# Nanobody mutations against Coriobacteriia serine acetyltransferase

Target serine acetyltransferase: MNINADFVVAAGGKGFPRSLGTLLLNPCFHAVALFRLSALLYRGHLEPLAKIVWCLNRMLYHVDLDYKAKLAPGFRLVHGLGVVIGAGVVSEGPLTVYQGVTIGGSHGRHREDGRGGVFWQPHFGSDVTLYTNSCVFGPVYVGDGAIVKAARIVTEDVEPGRKI

Starting nanobody, numbered sequentially along the chain: EVQLVESGGGLVQPGGSLRLSCAASGFPIEAYGMSWVRQAPGKGLEWIGRINAFGDTTYNPSLQSLVTISRDNSKNTLYLQMNSLRAEDTATYYCARSDYYFNYYPYWGQGTTVTVSS

Structure prediction before any mutation:
């Protein structure tokens, strides 16, 4: 479980004692920690427990972070309320997600990944930022350093470094 | 500032082994996709393989049995282990920070030259 990078980004890169506030008082970090626990339980073949933790995350922090999603270390929620991340979502590096963001599928569409597999929900590179109430739907790639501005709806690939 | 510096190249006999290093600075390598690419004299670029932030490696099928990519996150260093080297493996070897989805390689090293010759 790669929680340490998630903690560091939530703490703003600060060490102890400034980081103590992140452990105790940062609900966005708590929501990320619950996601990491649910994902760990799922991979450990304890899916009923993973689902309970997922339910707790919805109840306590009002996020729907599917434990099947594969999010690299350095996942960060900003405000965090009302975030939905679907089961098929992959982020290969740090991903920052603001409140109200929805990431999921598009009517069951899928796409070949060029490596012998298929995907049906968005795949992100590194250092992607999704601002307030934006959406990313379907089997699309969002390249390194891309920024999705508030309330934008993404249904096509976003090239690296693009700000849309 | 992002920098990548390859080292460990040189002259090696056919059948030999060599490990190349890529020292990264300005970013933590564990958070990004990293690739090795080579260019033989007078040839185009040939992708060798990639390691992602999850530690998963993918390789060029033609090289898969000969190479291994690894990293040491505490040293912020990427490695390429090459075995059973042949004359056709003579090339300049580069490490790069990569977004394989778009063939996007925003940062490259200077390269290190490997010559396989008796």

All structures and outcomes described here are computed predictions, untested by experiment.

## Y32T

With Y32T, predicted binding ended up far worse than for the starting design, which served as the first reference. In CDR1, Y32 had rested against target S126 and D127 and hydrogen-bonded to D127. The candidate had no reliable bound pose, plausibly because threonine is too short to replace those contacts.

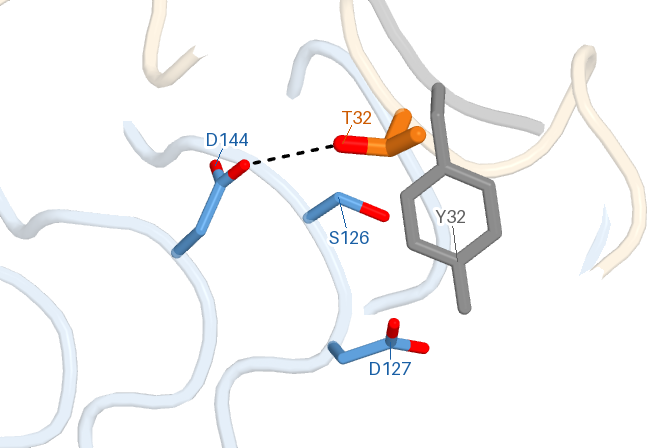
Y32T near target S126, D127 and D144, with the old side chain gray, the new one orange and target residues blue. Throughout, dashed lines are the polar contacts of just the one model drawn; only those that persist from model to model count as bonds in the text.

## D99K and F102P

The predicted consequence of D99K with F102P was greatly weakened binding. In CDR3, D99 had hydrogen-bonded to the backbone of target D144, while F102 covered target Y141, G143, E159 and P160. No dependable complex emerged. Proline removes the aromatic ring and constrains the loop, but either mutation could have been responsible.

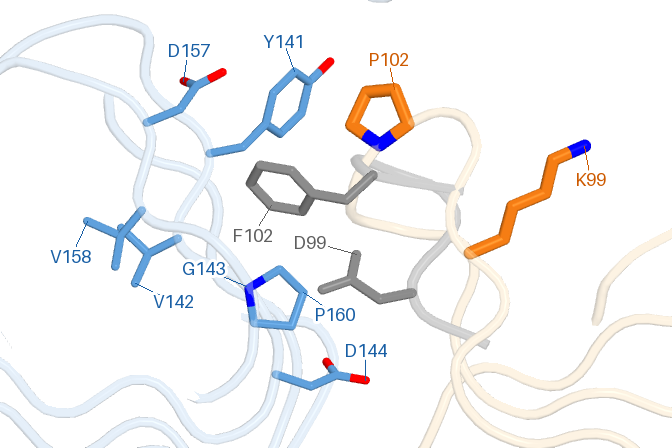
D99K and F102P beside target Y141, G143, D144 and P160.

## D99Y

When D99Y was introduced alone, the modelled complex was far weaker. Tyrosine removed a negative charge close to target D144, yet the binder found no settled position. The ring may have been too bulky for the spot where aspartate met the target backbone.

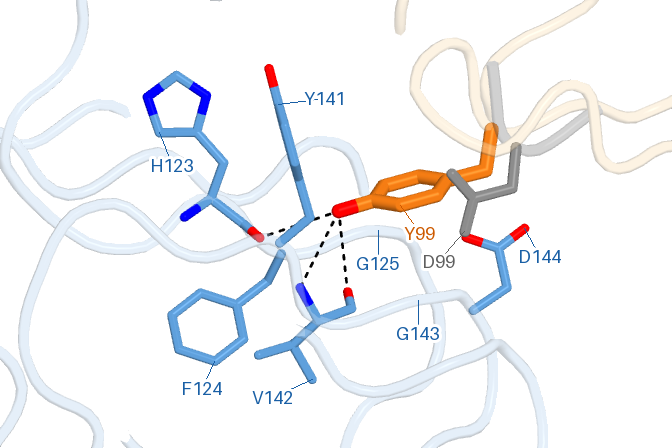
D99Y with target H123, Y141, G143 and D144.

## S98Y

The S98Y candidate was predicted to associate far less readily than the reference. S98 in CDR3 had only grazed target D144, so lost contacts hardly explain the absence of a clear pose. A large ring may have disturbed the loop itself.

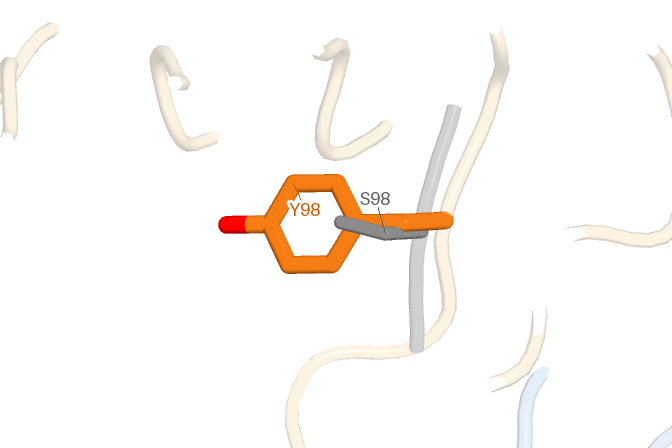
S98Y, with no target residue close enough to draw.

## A53V and Y104M

With A53V and Y104M together, computed binding ended up far worse. A53 in CDR2 had brushed target A72 and E92, and Y104 in CDR3 had leaned on target P160. The candidate could not be placed reliably. Crowding by valine and loss of the ring against proline were both possible causes.

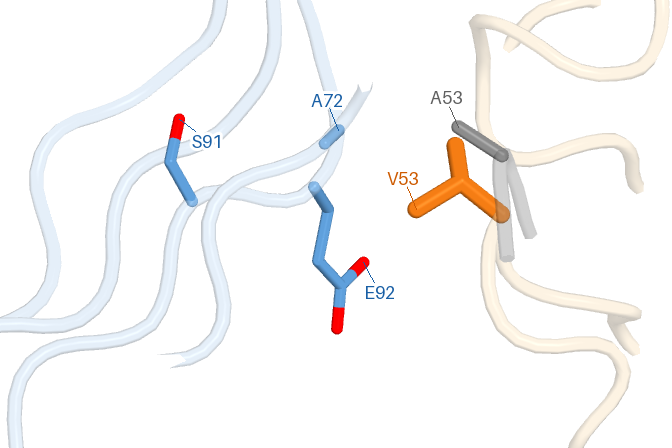
A53V beside target A72, S91 and E92.

## F102D

F102D alone resulted in greatly weakened predicted binding, with no well-defined complex. It replaced the ring lying on target Y141, G143, E159 and P160 with a small carboxylate. That probably sacrificed nonpolar packing and added repulsion from an acidic stretch of the target.

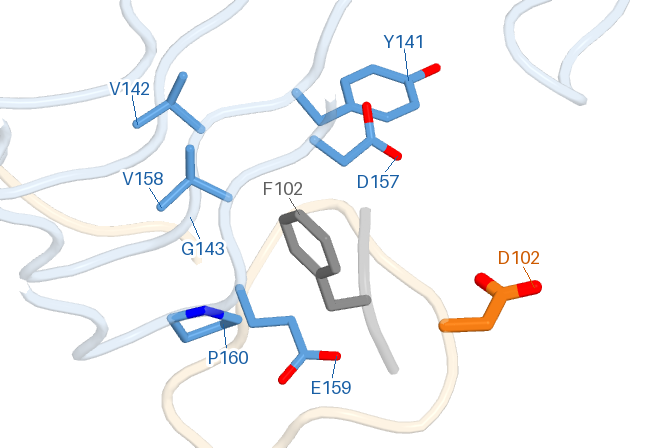
F102D laid onto the reference pose, near target Y141, D157, E159 and P160.

## S98T

When S98T was introduced, the modelled complex was about as tight as before, and the reference was retained. Threonine, like serine, only skimmed target D144. Set beside S98Y, this suggested room for an extra methyl group but not a ring.

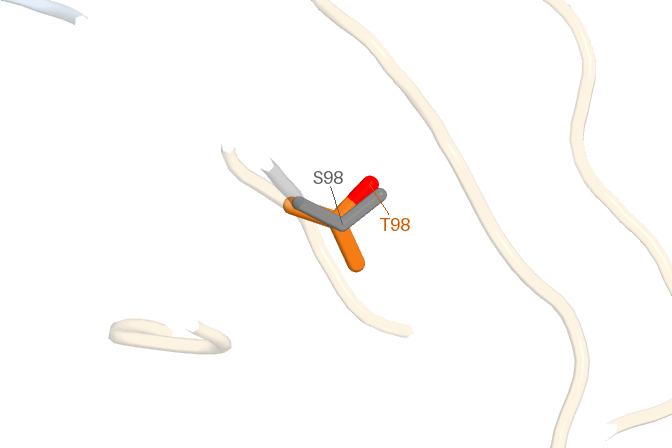
S98T, with no target residue within drawing distance.

## F54N and D99Q

The candidate carrying F54N and D99Q was expected to associate less readily than the reference. F54 in CDR2 had nestled against target K70, L71, A72, S91 and E92, a patch that asparagine scarcely reached. Q99 kept the hydrogen bond to the target D144 backbone and also contacted target G143.

Elsewhere, binder D56 lost its salt bridge to target K70, and binder Y101 lost its packing against target E92 and H123. The missing ring at 54 was a plausible cause, though neither mutation was isolated.

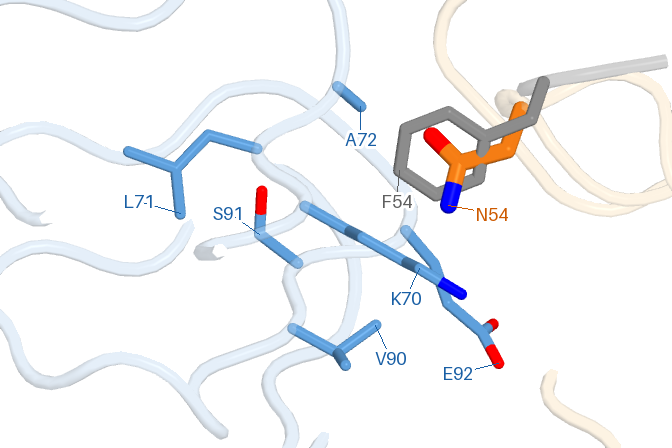
F54N facing target K70, L71, A72, S91 and E92.

## F54M and D99L

With F54M and D99L, predicted binding ended up far worse, and no trustworthy pose remained. Methionine is hydrophobic but lacks the flat face that F54 had presented to target K70 through A72. The leucine side chain cannot hydrogen-bond to the target D144 backbone. Either loss might have mattered.

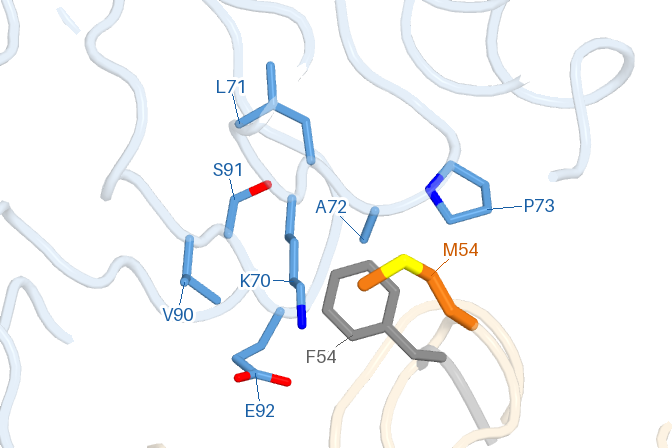
F54M near target K70, L71, A72 and E92.

## D56W and F102D

The computed consequence of D56W with F102D was severely weakened binding. Tryptophan removed the CDR2 charge that had paired with target K70, and aspartate again removed the ring against target Y141 and P160. The bound arrangement was uncertain. Since F102D had been very damaging alone, this candidate revealed little about position 56.

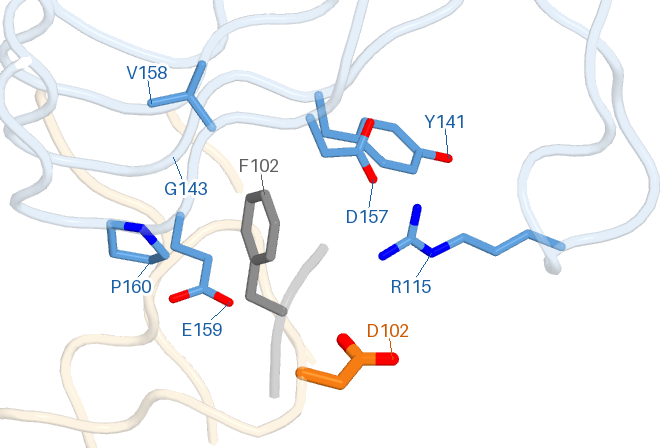
F102D overlaid on the reference pose, with target R115, Y141, E159 and P160.

## Y100K and F102Y

When Y100K and F102Y were introduced, the predicted complex was tighter, and this candidate became the reference. In CDR3, Y100 had lain against target R115. K100 instead formed a salt bridge with target E92 and touched target Y141. Y102 kept an aromatic ring against target Y141, E159 and P160.

Binder D99 gained a hydrogen bond to target Y141 and packing against Y141 and P160. Binder D56 lost its bridge to target K70, and binder Y101 its packing against target E92 and H123. The new charge pair may have outweighed those losses, although this candidate could not separate the two mutations.

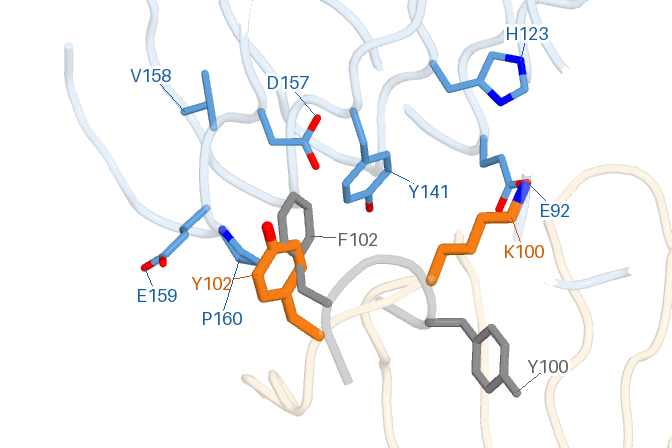
Y100K and F102Y with target E92, Y141, E159 and P160.

## E30Y and T57I

Adding E30Y and T57I gave a candidate predicted to associate more readily than the reference, and both mutations were carried forward. E30 in CDR1 had made only glancing contact with target P73, whereas Y30 spread across target M1, P73 and the helical residue A5. Position 57 in CDR2 had no persistent target contact before or after.

Binder A31 and A53 also settled against target P73 and A72, respectively, while binder D99 lost packing with target P160 and binder K100 with target Y141. A ring suits the nonpolar patch beside position 30, making E30Y the likelier contributor, but an indirect effect of T57I remained possible.

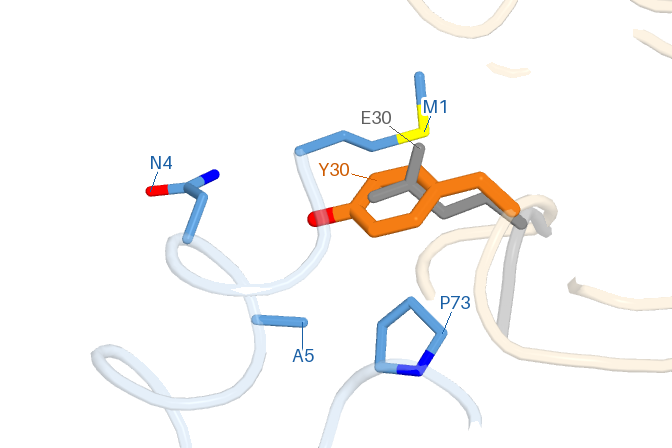
E30Y beside target M1, N4, A5 and P73.

## F54Y

With F54Y, modelled binding ended up far worse than for the new reference. F54 had been fitted against target K70, L71, A72, V90, S91 and E92, and one added hydroxyl left no convincing pose. The site may lack either room or a hydrogen-bond partner for that group.

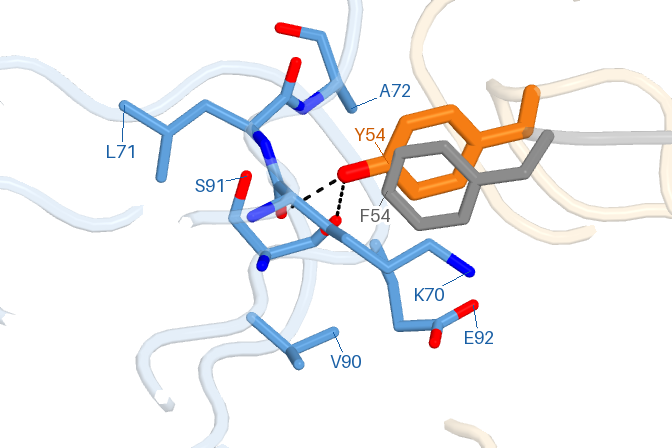
F54Y among target K70, L71, A72, V90, S91 and E92.

## Y30E and N52D

Y30E with N52D led to greatly weakened predicted binding. Restoring glutamate gave up the packing against target M1 and A5 and left P73 only lightly touched. In CDR2, D52 put a negative charge near target E92, which neutral N52 had merely brushed, and binder F54 lost its packing against E92. Lost packing and repulsion may both have contributed.

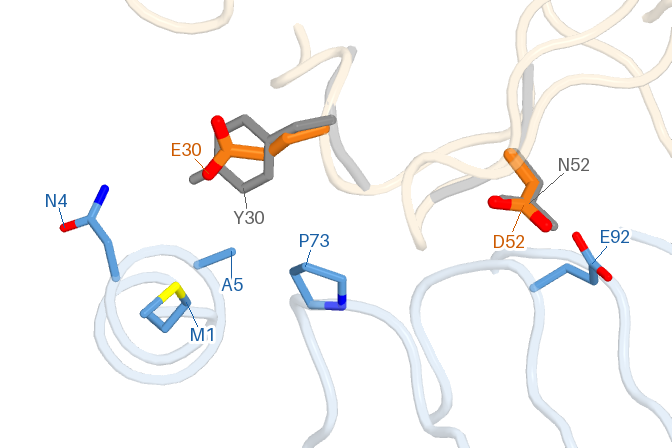
Y30E and N52D with target M1, A5, P73 and E92.

## Y102F

When Y102F was introduced, the computed complex was tighter, and this candidate became the reference. In the preceding reference, Y102 had contacted target Y141, G143, E159 and P160 and hydrogen-bonded to the target V158 backbone. Phenylalanine kept the packing without that bond, so the hydroxyl may not have repaid the cost of leaving water. This reversal also pointed to Y100K as the source of the earlier paired gain, albeit in a different background.

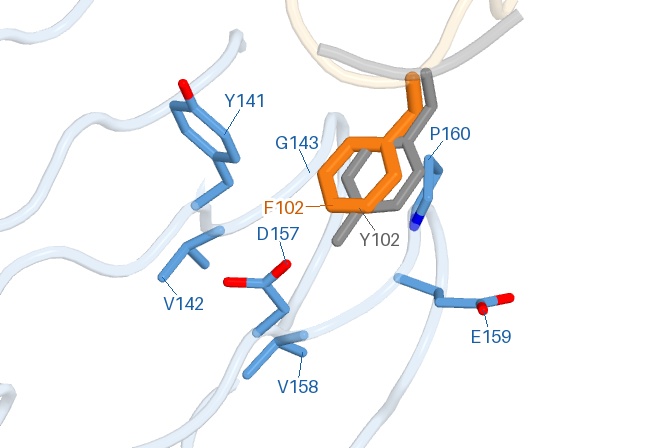
Y102F against target Y141, G143, V158, E159 and P160.

## Y101H and F102I

The candidate with Y101H and F102I was predicted to associate far less readily than the reference. There, Y101 in CDR3 had spanned target E92, H123, F124, G125 and Y141, but histidine reached only H123 and Y141. I102 retained only target P160. Binder D56 regained its salt bridge to target K70, apparently too little to offset the reduced packing.

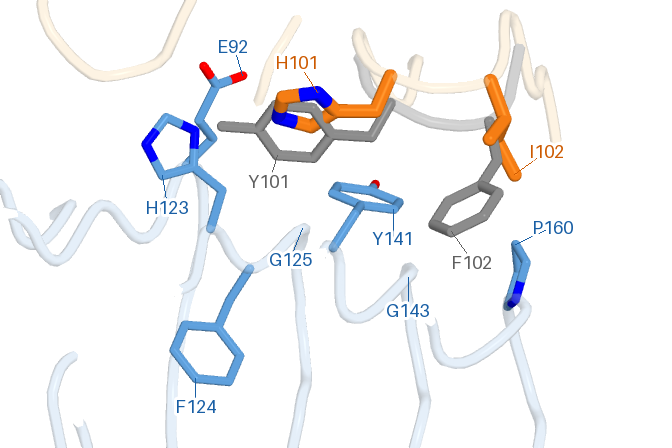
Y101H and F102I near target E92, H123, F124, Y141 and P160.

## R97N and Y101S

With R97N and Y101S, expected binding ended up far worse, with no reliable pose. Asparagine removed the CDR3 charge that had formed a salt bridge with target D127, and serine removed the ring lying across target H123 through G125 and Y141. Their separate costs were unresolved.

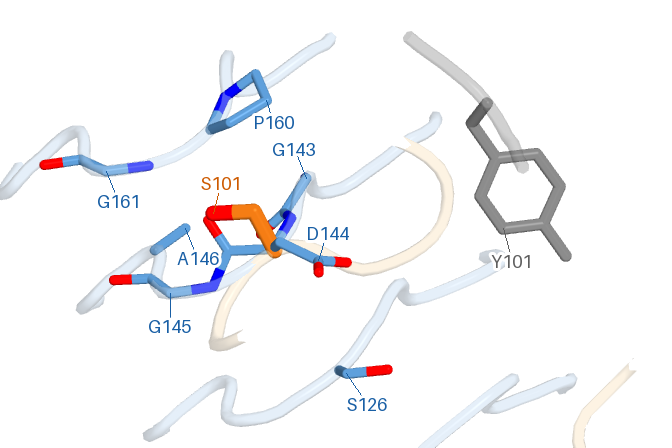
Y101S laid onto the reference pose, with target S126, G143, D144 and P160.

## The resulting design and the target's preferences

The best design was the Y102F candidate, predicted to bind far better than the start. It carried E30Y, T57I and Y100K, with the original F102 restored.

Final nanobody: EVQLVESGGGLVQPGGSLRLSCAASGFPIYAYGMSWVRQAPGKGLEWIGRINAFGDITYNPSLQSLVTISRDNSKNTLYLQMNSLRAEDTATYYCARSDKYFNYYPYWGQGTTVTVSS

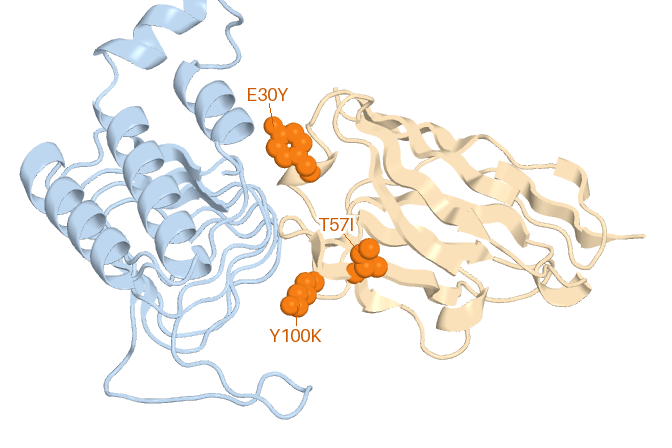
The whole final complex, with the target pale blue, the binder pale orange and side chains that differ from the start as orange spheres.

On this largely acidic, loop-rich site, the predictions favored aromatic packing. Binder Y30 lay on target A5 and P73, Y32 on P94, S126 and D127, and F54 on K70 through A72 and E92. In CDR3, Y101 covered target H123 through G125, F102 met target Y141 and P160, and Y104 met target D144 and P160. Phenylalanine was preferred to tyrosine at both 54 and 102.

The favored design also paired binder R50 and K100 with target E92, and binder R97 with target D127. It kept a small residue at 98 and the hydrogen bond from binder D99 to the target D144 backbone, while the bridge from binder D56 to target K70 appeared dispensable.

The predictions argued against shrinking the interface rings, placing bulky rings at 98 or 99, adding a hydroxyl at 54, and introducing negative charge at 102 or, less certainly, at 52.